Side-chain swaps in a minibinder against a teneurin NHL domain

The target was a teneurin NHL domain-containing protein from the FCB group.

Target sequence: MVFLVREGVLFVVDSGNHRIRTIEADTIRIVAGNGTDGYSGDGGPATDASLNGPMAVYVDHDGNVYFADTDNHRIRRLEAESGIVITVAGSGRSGQCRVDIPATKSKRQQF

Starting minibinder: PSRAERVRQLLMKRLREHGATEVEEVIVEIDEEGNIYILDIGVDKLSPGILLAVLDVIKEVNQ

Computed backbone of the complex, before any changes:
């Protein structure tokens, strides 16, 4: 189990249950994963998506959560405002892999 | 070097650090809005090492 603290929120990567959770104060929430290993759900609510062995998490300044969906060979992003999950790296298929890192919107062109 | 080249160099460094020796070179492009595209990684599936290296780049470019 891997975790990250950001702005008083503990992000817990519950790899064996294929979920990402948060703990804030005394409240535990599931923020990604439906508990079933597999790949599904891009473009929809992250809590309905299947993840597989998620690990490693990064939370950006806007609160978006990037995580390695390791056994799906992808990096996925949980969008803070909408709760929608997308794939930003990998396809899980043969051929060239592609990574798309969108520009950060909260601060224009920080790099 | 250009921002794209700096990102490419950072990615190659992190790939080596995470043991992703299967990746020999990458192509990085950045559009006018600052979106970063990592193209032609040259593998079928992103290994844990590659995933960690890409996450490192995401962290560094967003700091």
């Amino acid at each position: 189990m891997v975790f990250l603290v950001r702005e008083g929120v503990l992000f817990v990567v519950d790899s064996g249950n294929h979920r990402i959770r948060t703990i804030e104060a005394d409240t535990i929430r599931i923020v990604a994963g439906n508990g079933t290993d597999g790949y599904s759900g891009d473009g929809g609510p992250a809590t309905d998506a299947s993840l597989n062995g998620p690990m490693a998490v990064y939370v950006d300044h806007d609160g978006n959560v990037y995580f390695a969906d390791t056994d799906n060979h992808r990096i996925r992003r949980l969008e803070a405002e909408s709760g929608i999950v997308i794939t930003v790296a990998g396809s899980g298929r043969s051929g060239q892999c592609r990574v798309d890192i969108p520009a950060t919107k909260s601060k224009r062109q920080q790099f | 070097p250009s921002r794209a080249e700096r990102v490419r160099q950072l990615l190659m460094k992190r790939l080596r650090e995470h043991g992703a020796t299967e990746v020999e070179e990458v192509i990085v492009e950045i559009d006018e809005e600052g979106n970063i595209y990592i193209l032609d990684i040259g593998v079928d599936k992103l290994s844990p090492g590659i995933l960690l290296a890409v996450l490192d780049v995401i962290k560094e470019v967003n700091q």

All structures and binding outcomes here were predicted by computation, and none was measured in an assay.

The first mutant, K59L, altered a lysine in the binder's second helix that lay against target Y58. Its predicted binding fell far below that of the starting design. No reliable pose emerged, possibly because branched leucine fits beside the tyrosine less easily than flexible lysine.

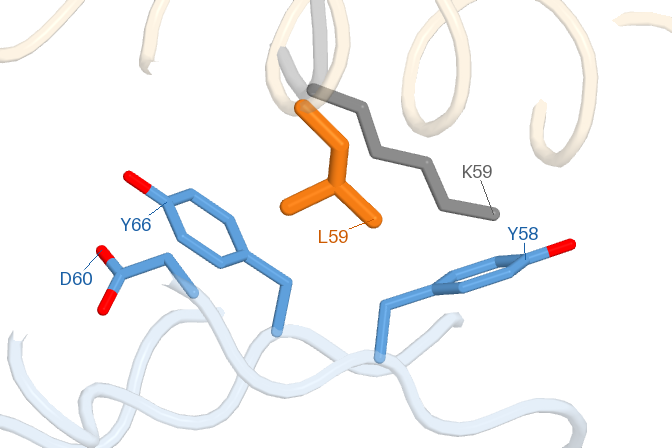
Binder swap K59L near target Y58, D60 and Y66, with the old side chain gray, the new one orange and target residues blue. The close-ups each come from a single predicted structure, whose polar contacts are dashed; a bond that most other predictions lack is treated as absent in the text.

K59F put an aromatic ring in place of the same lysine beside target Y58. Compared with the starting design, predicted binding was worse. The pose was again uncertain, so a rigid ring may also be awkward here.

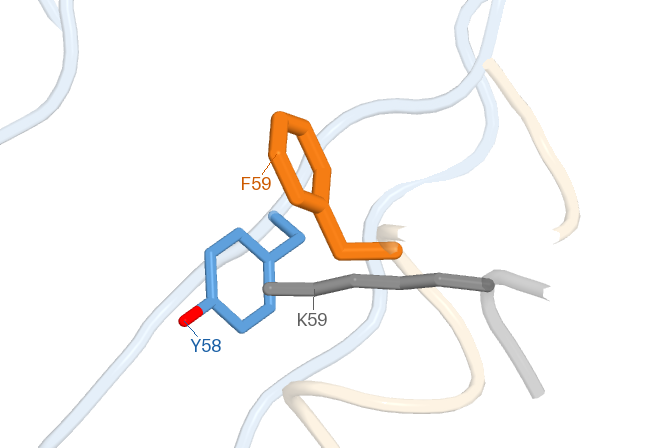
K59F beside target Y58.

E33Q neutralized a binder loop glutamate that only grazed target A103. With this swap, predicted binding held steady. Glutamine was just as peripheral, suggesting that the charge mattered little.

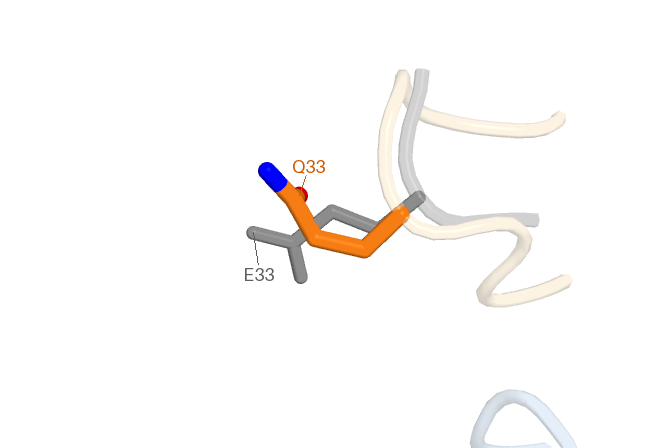
E33Q, with no target residue near enough to draw.

L55K changed a second-helix leucine resting on target A56 and Y66. As a result, much of the predicted affinity was lost. The mutant had no dependable pose, probably because burying a charge against this nonpolar surface is costly.

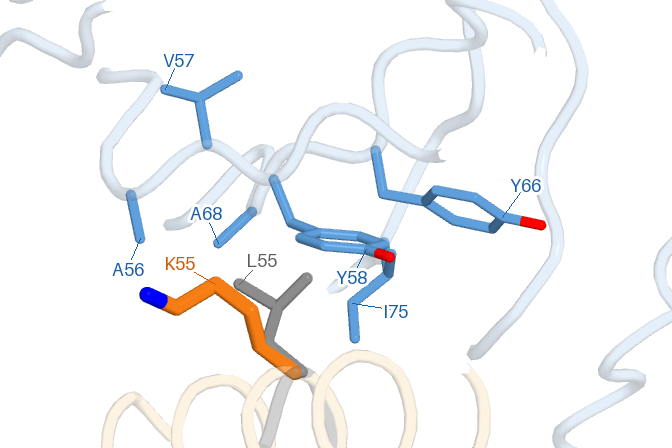
L55K laid onto the earlier pose, near target A56, Y58, Y66, A68 and I75.

Q63H replaced the binder's terminal residue, which brushed target Q110. It was predicted to leave binding essentially unchanged. Histidine brushed target H61 instead, and binder R3 lost its hydrogen bond to the target F111 backbone, apparently at little cost.

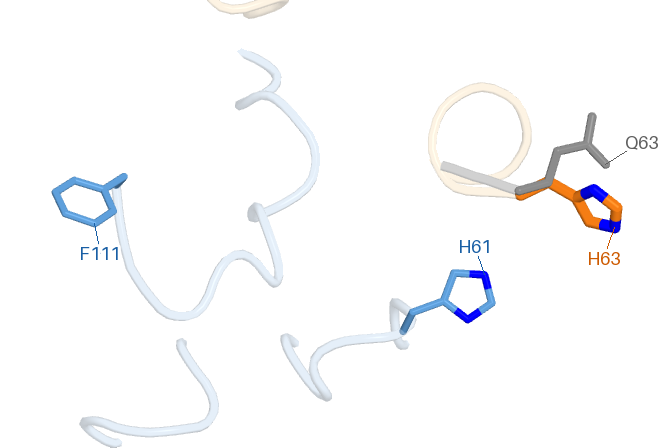
Q63H near target H61 and F111.

I41V shortened a residue in the binder's second strand that lightly touched target C97 and V99. This mutant was predicted to outperform the starting design and became the best design so far. Valine made no stable target contact, but the pose shifted. Binder N35 left target P102 and A103 to hydrogen-bond with R77, binder Y37 met target I86, and binder I38 paired with the target V88 backbone. Any benefit was presumably indirect.

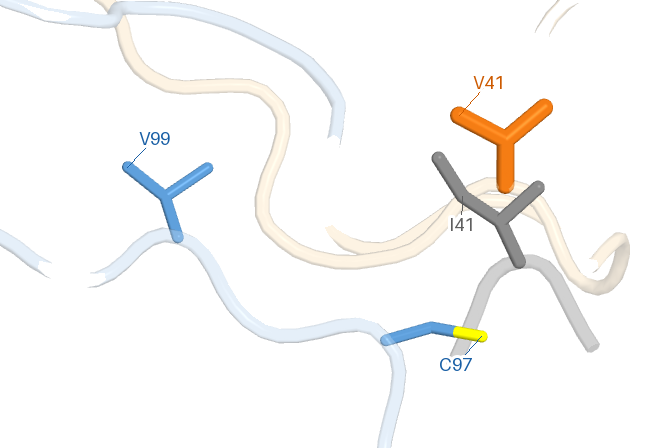
I41V near target C97 and V99.

V54I enlarged a second-helix valine that now sat against target I75. Predicted binding was better than that of the I41V design, and the swap was carried forward. The pose moved again, and isoleucine reached target A89 as well as I75, so the extra carbon probably filled nonpolar space.

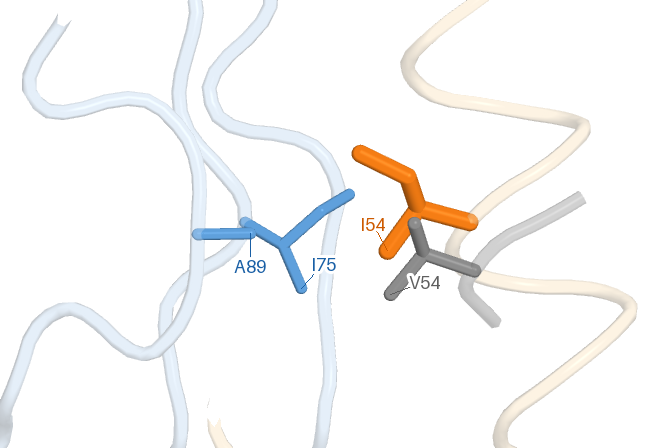
V54I beside target I75 and A89.

D40G removed a second-strand side chain that formed a salt bridge with target R98. The modelled result was much looser binding. Glycine only skimmed target Q96 and C97, and the binder strand slid from R77, I86 and V88 toward R98, V99 and I101. Glycine's flexibility may have destabilized the strand.

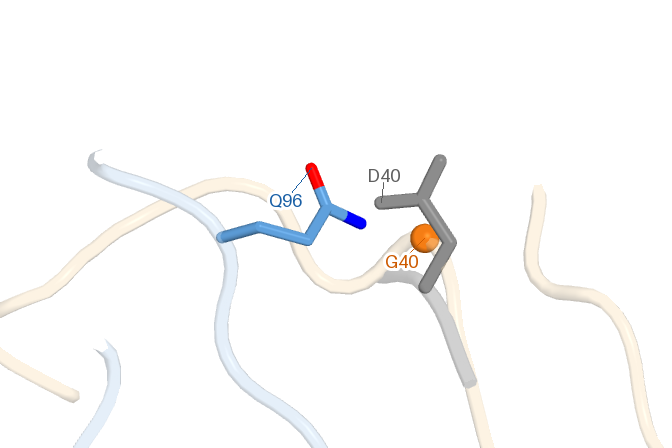
D40G near target Q96, with the old binder laid onto the new pose.

L51F enlarged a second-helix leucine nestled among target T70, H73, R74 and I75. Predicted affinity dropped sharply as a result. No trustworthy pose was found, suggesting that the pocket could not accommodate a flat ring.

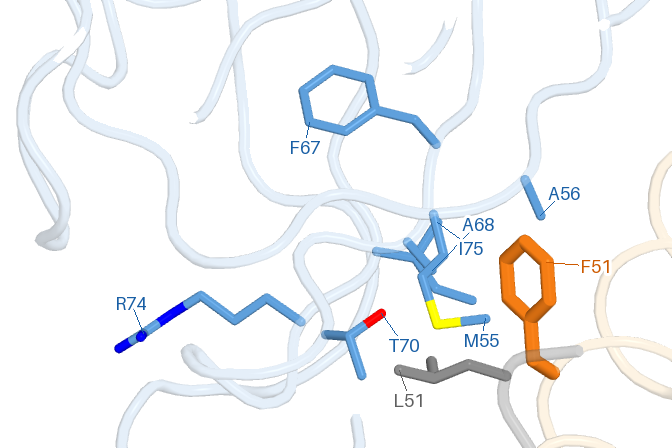
L51F amid target A56, A68, T70, R74 and I75.

L51W placed tryptophan at the same site, where leucine touched target T70 and H73 through I75. It was predicted to weaken binding greatly. This mutant also lacked a reliable pose, consistent with crowding.

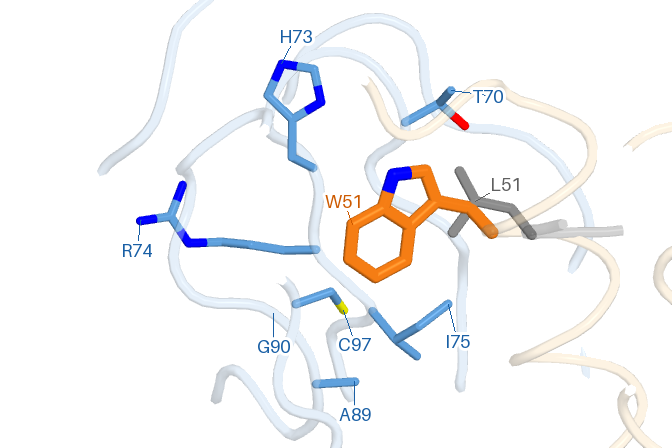
L51W amid target T70, H73, R74 and I75.

D40L exchanged the strand aspartate that paired with target R98 for leucine. Its predicted binding surpassed that of the best design so far, and it joined I41V and V54I. The pose shifted, with binder L40, I38 and I36 forming backbone hydrogen bonds to target C97, V99 and I101, respectively, and binder N35 returning to A103. The salt bridge was evidently dispensable. Leucine favors strand geometry more than aspartate or glycine does, which may explain both results at this position.

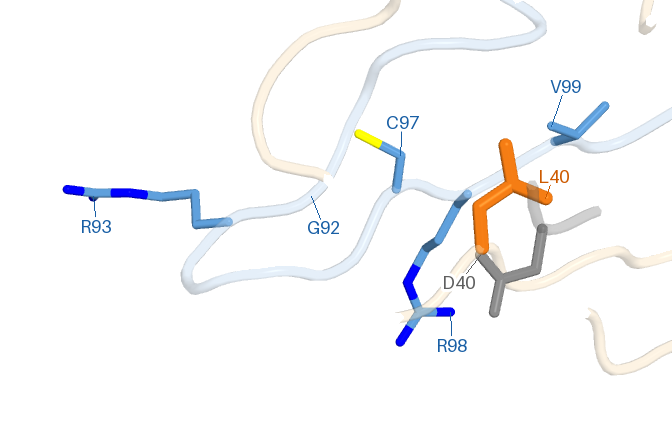
D40L near target C97, R98 and V99.

N35D put a charge on the strand asparagine that hydrogen-bonded to the target A103 backbone. Against the best design so far, predicted binding was far worse. The hydrogen bond persisted, so the contacts did not explain the loss, although repulsion from nearby acidic residues is possible.

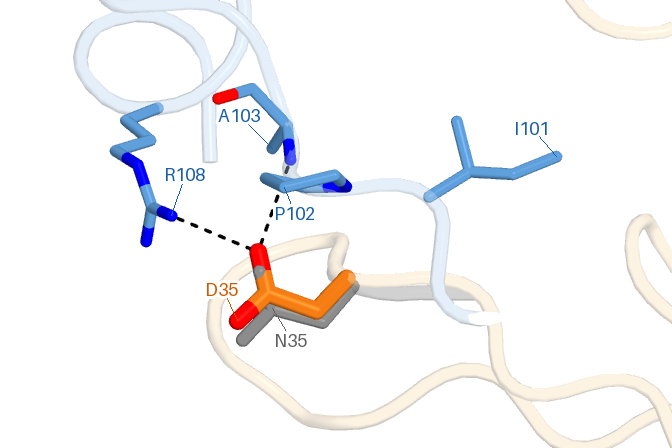
N35D near target I101, P102, A103 and R108.

Y37I replaced a strand tyrosine lying against target D100. With isoleucine there, modelled binding stayed about level. The new side chain only grazed target R98, V99 and D100, and binder V43 lost a backbone hydrogen bond to target G95. The ring therefore seemed inessential, but the swap was not kept.

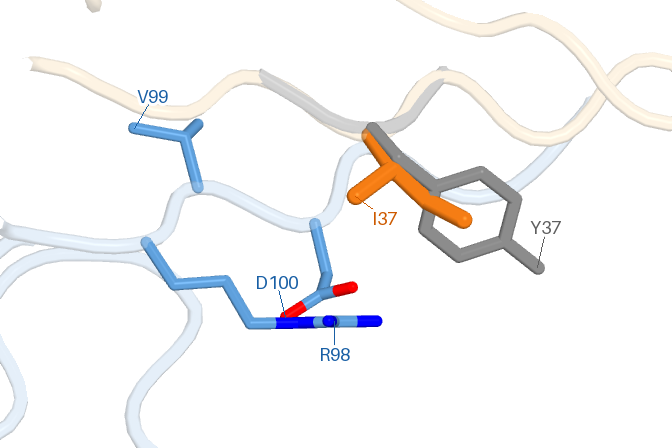
Y37I beside target R98, V99 and D100.

P48K changed a proline near the start of the second helix that made only glancing contact with target T70. Predicted affinity rose as a result, and this mutant became the best design so far. Lysine lay against target M55 and T70, binder L46 gained a hydrogen bond from its backbone to target H73, and binder L55 reached target A68. The longer side chain probably extended the packing and helped seat the helix.

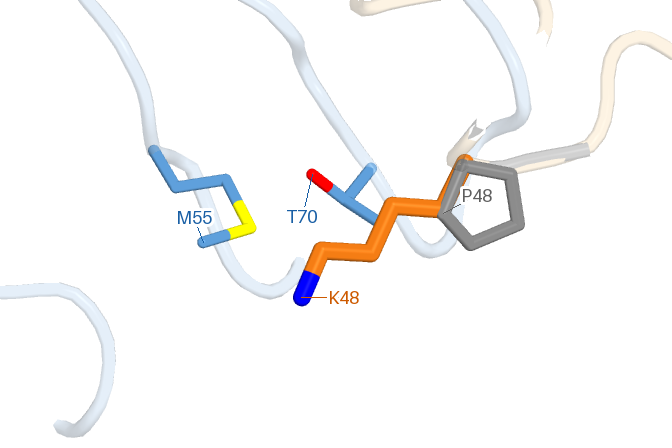
P48K beside target M55 and T70.

N62V replaced an asparagine at the far end of that helix, which touched target Y58 and T104. It was predicted to weaken binding. Valine added contacts with target D60 and Y66, but binder L55 lost target A68 and I75, and binder I58 lost target Y58. Local gains seem to have come at the expense of more central packing.

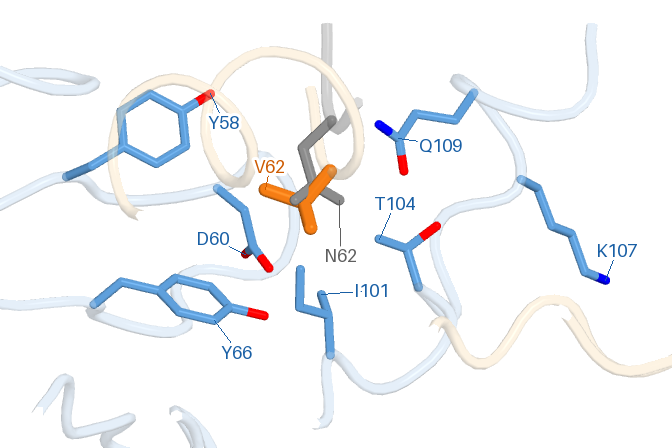
N62V near target Y58, D60, Y66 and T104.

L51W was then tried in the P48K background, where the leucine touched target A68, T70, H73, R74 and I75. Its predicted binding fell far short of the best design so far. Tryptophan contacted target A56, A68 and I75, while binder K48 lost M55 and T70 and binder L46 lost its hydrogen bond to H73. The bulky ring apparently disturbed its neighbors' hold on the target.

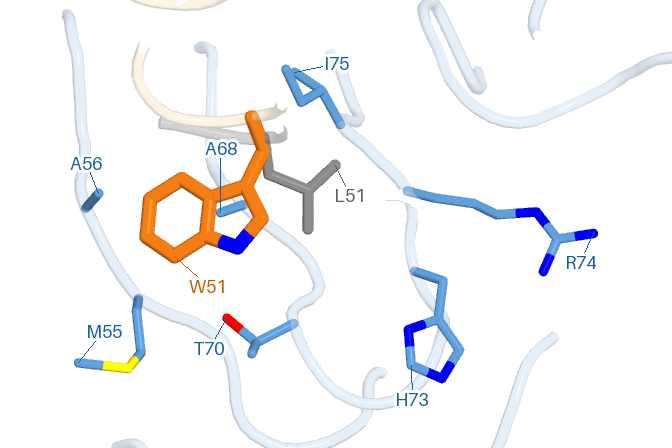
L51W amid target A56, A68, T70, H73 and I75.

D44Q altered a binder loop aspartate that bonded backbone to backbone with target G92 and also hydrogen-bonded to the G95 backbone. Predicted binding was much worse by comparison. Glutamine merely brushed target S94, G95 and C97, and binder K48 lost target T70. The short aspartate probably pinned the loops together in a way that longer, neutral glutamine could not.

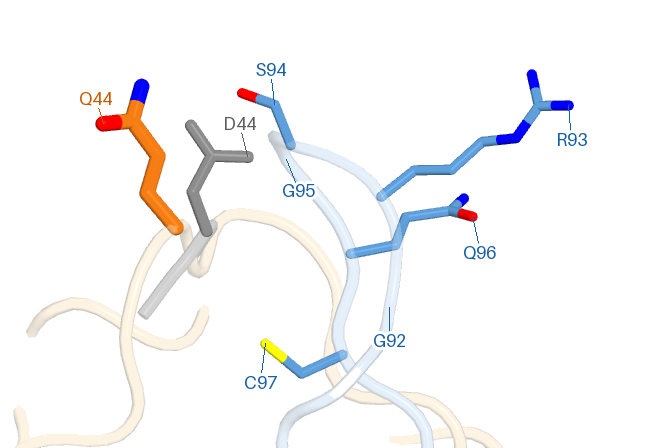
D44Q beside the target segment from G92 to C97.

K45E reversed the charge of the adjacent loop lysine, which rested on target H73. With this swap, modelled binding became far looser. Glutamate still touched H73, so the contacts offered no explanation, though an acid next to binder D44 may be unfavorable.

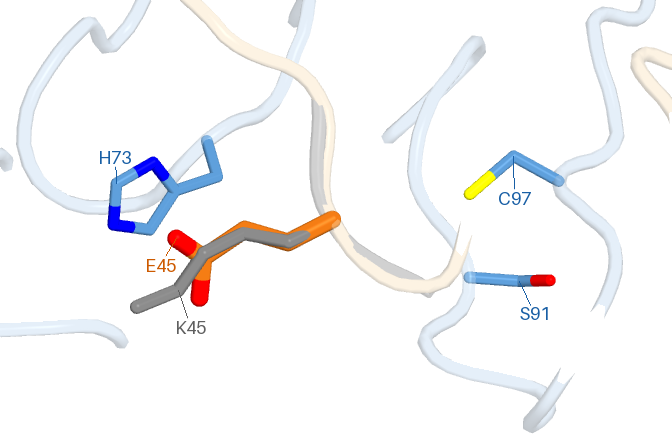
K45E near target H73, S91 and C97.

K59M replaced the helix lysine lying against target Y58 with methionine. Predicted affinity was neither appreciably gained nor lost, and lysine was retained. Methionine kept the Y58 contact. An unbranched, flexible chain may thus matter more than charge, although leucine and phenylalanine had been tried in an earlier background.

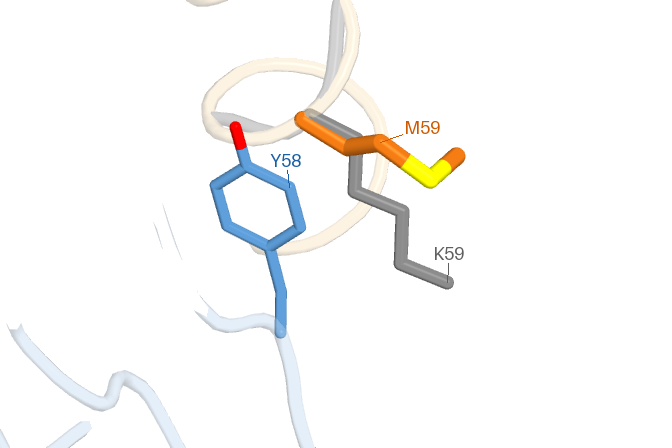
K59M beside target Y58.

The best design overall was D40L/I41V/P48K/V54I, which had a confidently modelled interface and was predicted to bind far better than the starting design.

Final minibinder: PSRAERVRQLLMKRLREHGATEVEEVIVEIDEEGNIYILLVGVDKLSKGILLAILDVIKEVNQ

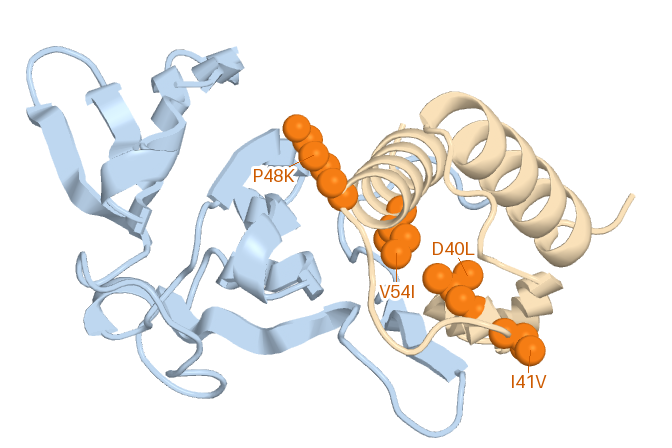
The final complex, with the target pale blue, the binder pale orange and the changed side chains as orange spheres.

The predictions favored a binder that gripped this target with a strand, a loop and a helix. Binder positions 36, 38 and 40 paired with the backbone of target I101, V99 and C97. Leucine was preferred to aspartate or glycine at 40, valine to isoleucine at 41, and asparagine to aspartate at 35. In the loop, binder residues 42 to 44 hydrogen-bonded to target G92, G95 and Q96, while K45 and L46 engaged target H73. Aspartate was favored at 44 and lysine at 45.

Along the helix, the predictions favored aliphatic side chains against the surface around target Y66, A68 and I75: leucine at 51 and 55 and isoleucine at 54, alongside the untested I58. At the edges they favored lysine at 48 against target M55 and T70, and lysine or methionine at 59 and asparagine at 62 against target Y58. Positions 33, 37 and 63 tolerated the swaps tried. The changes to avoid, by these predictions, were aromatic rings at 51, lysine at 55, glycine at 40, acids at 35 or 45, glutamine at 44, leucine or phenylalanine at 59, and valine at 62.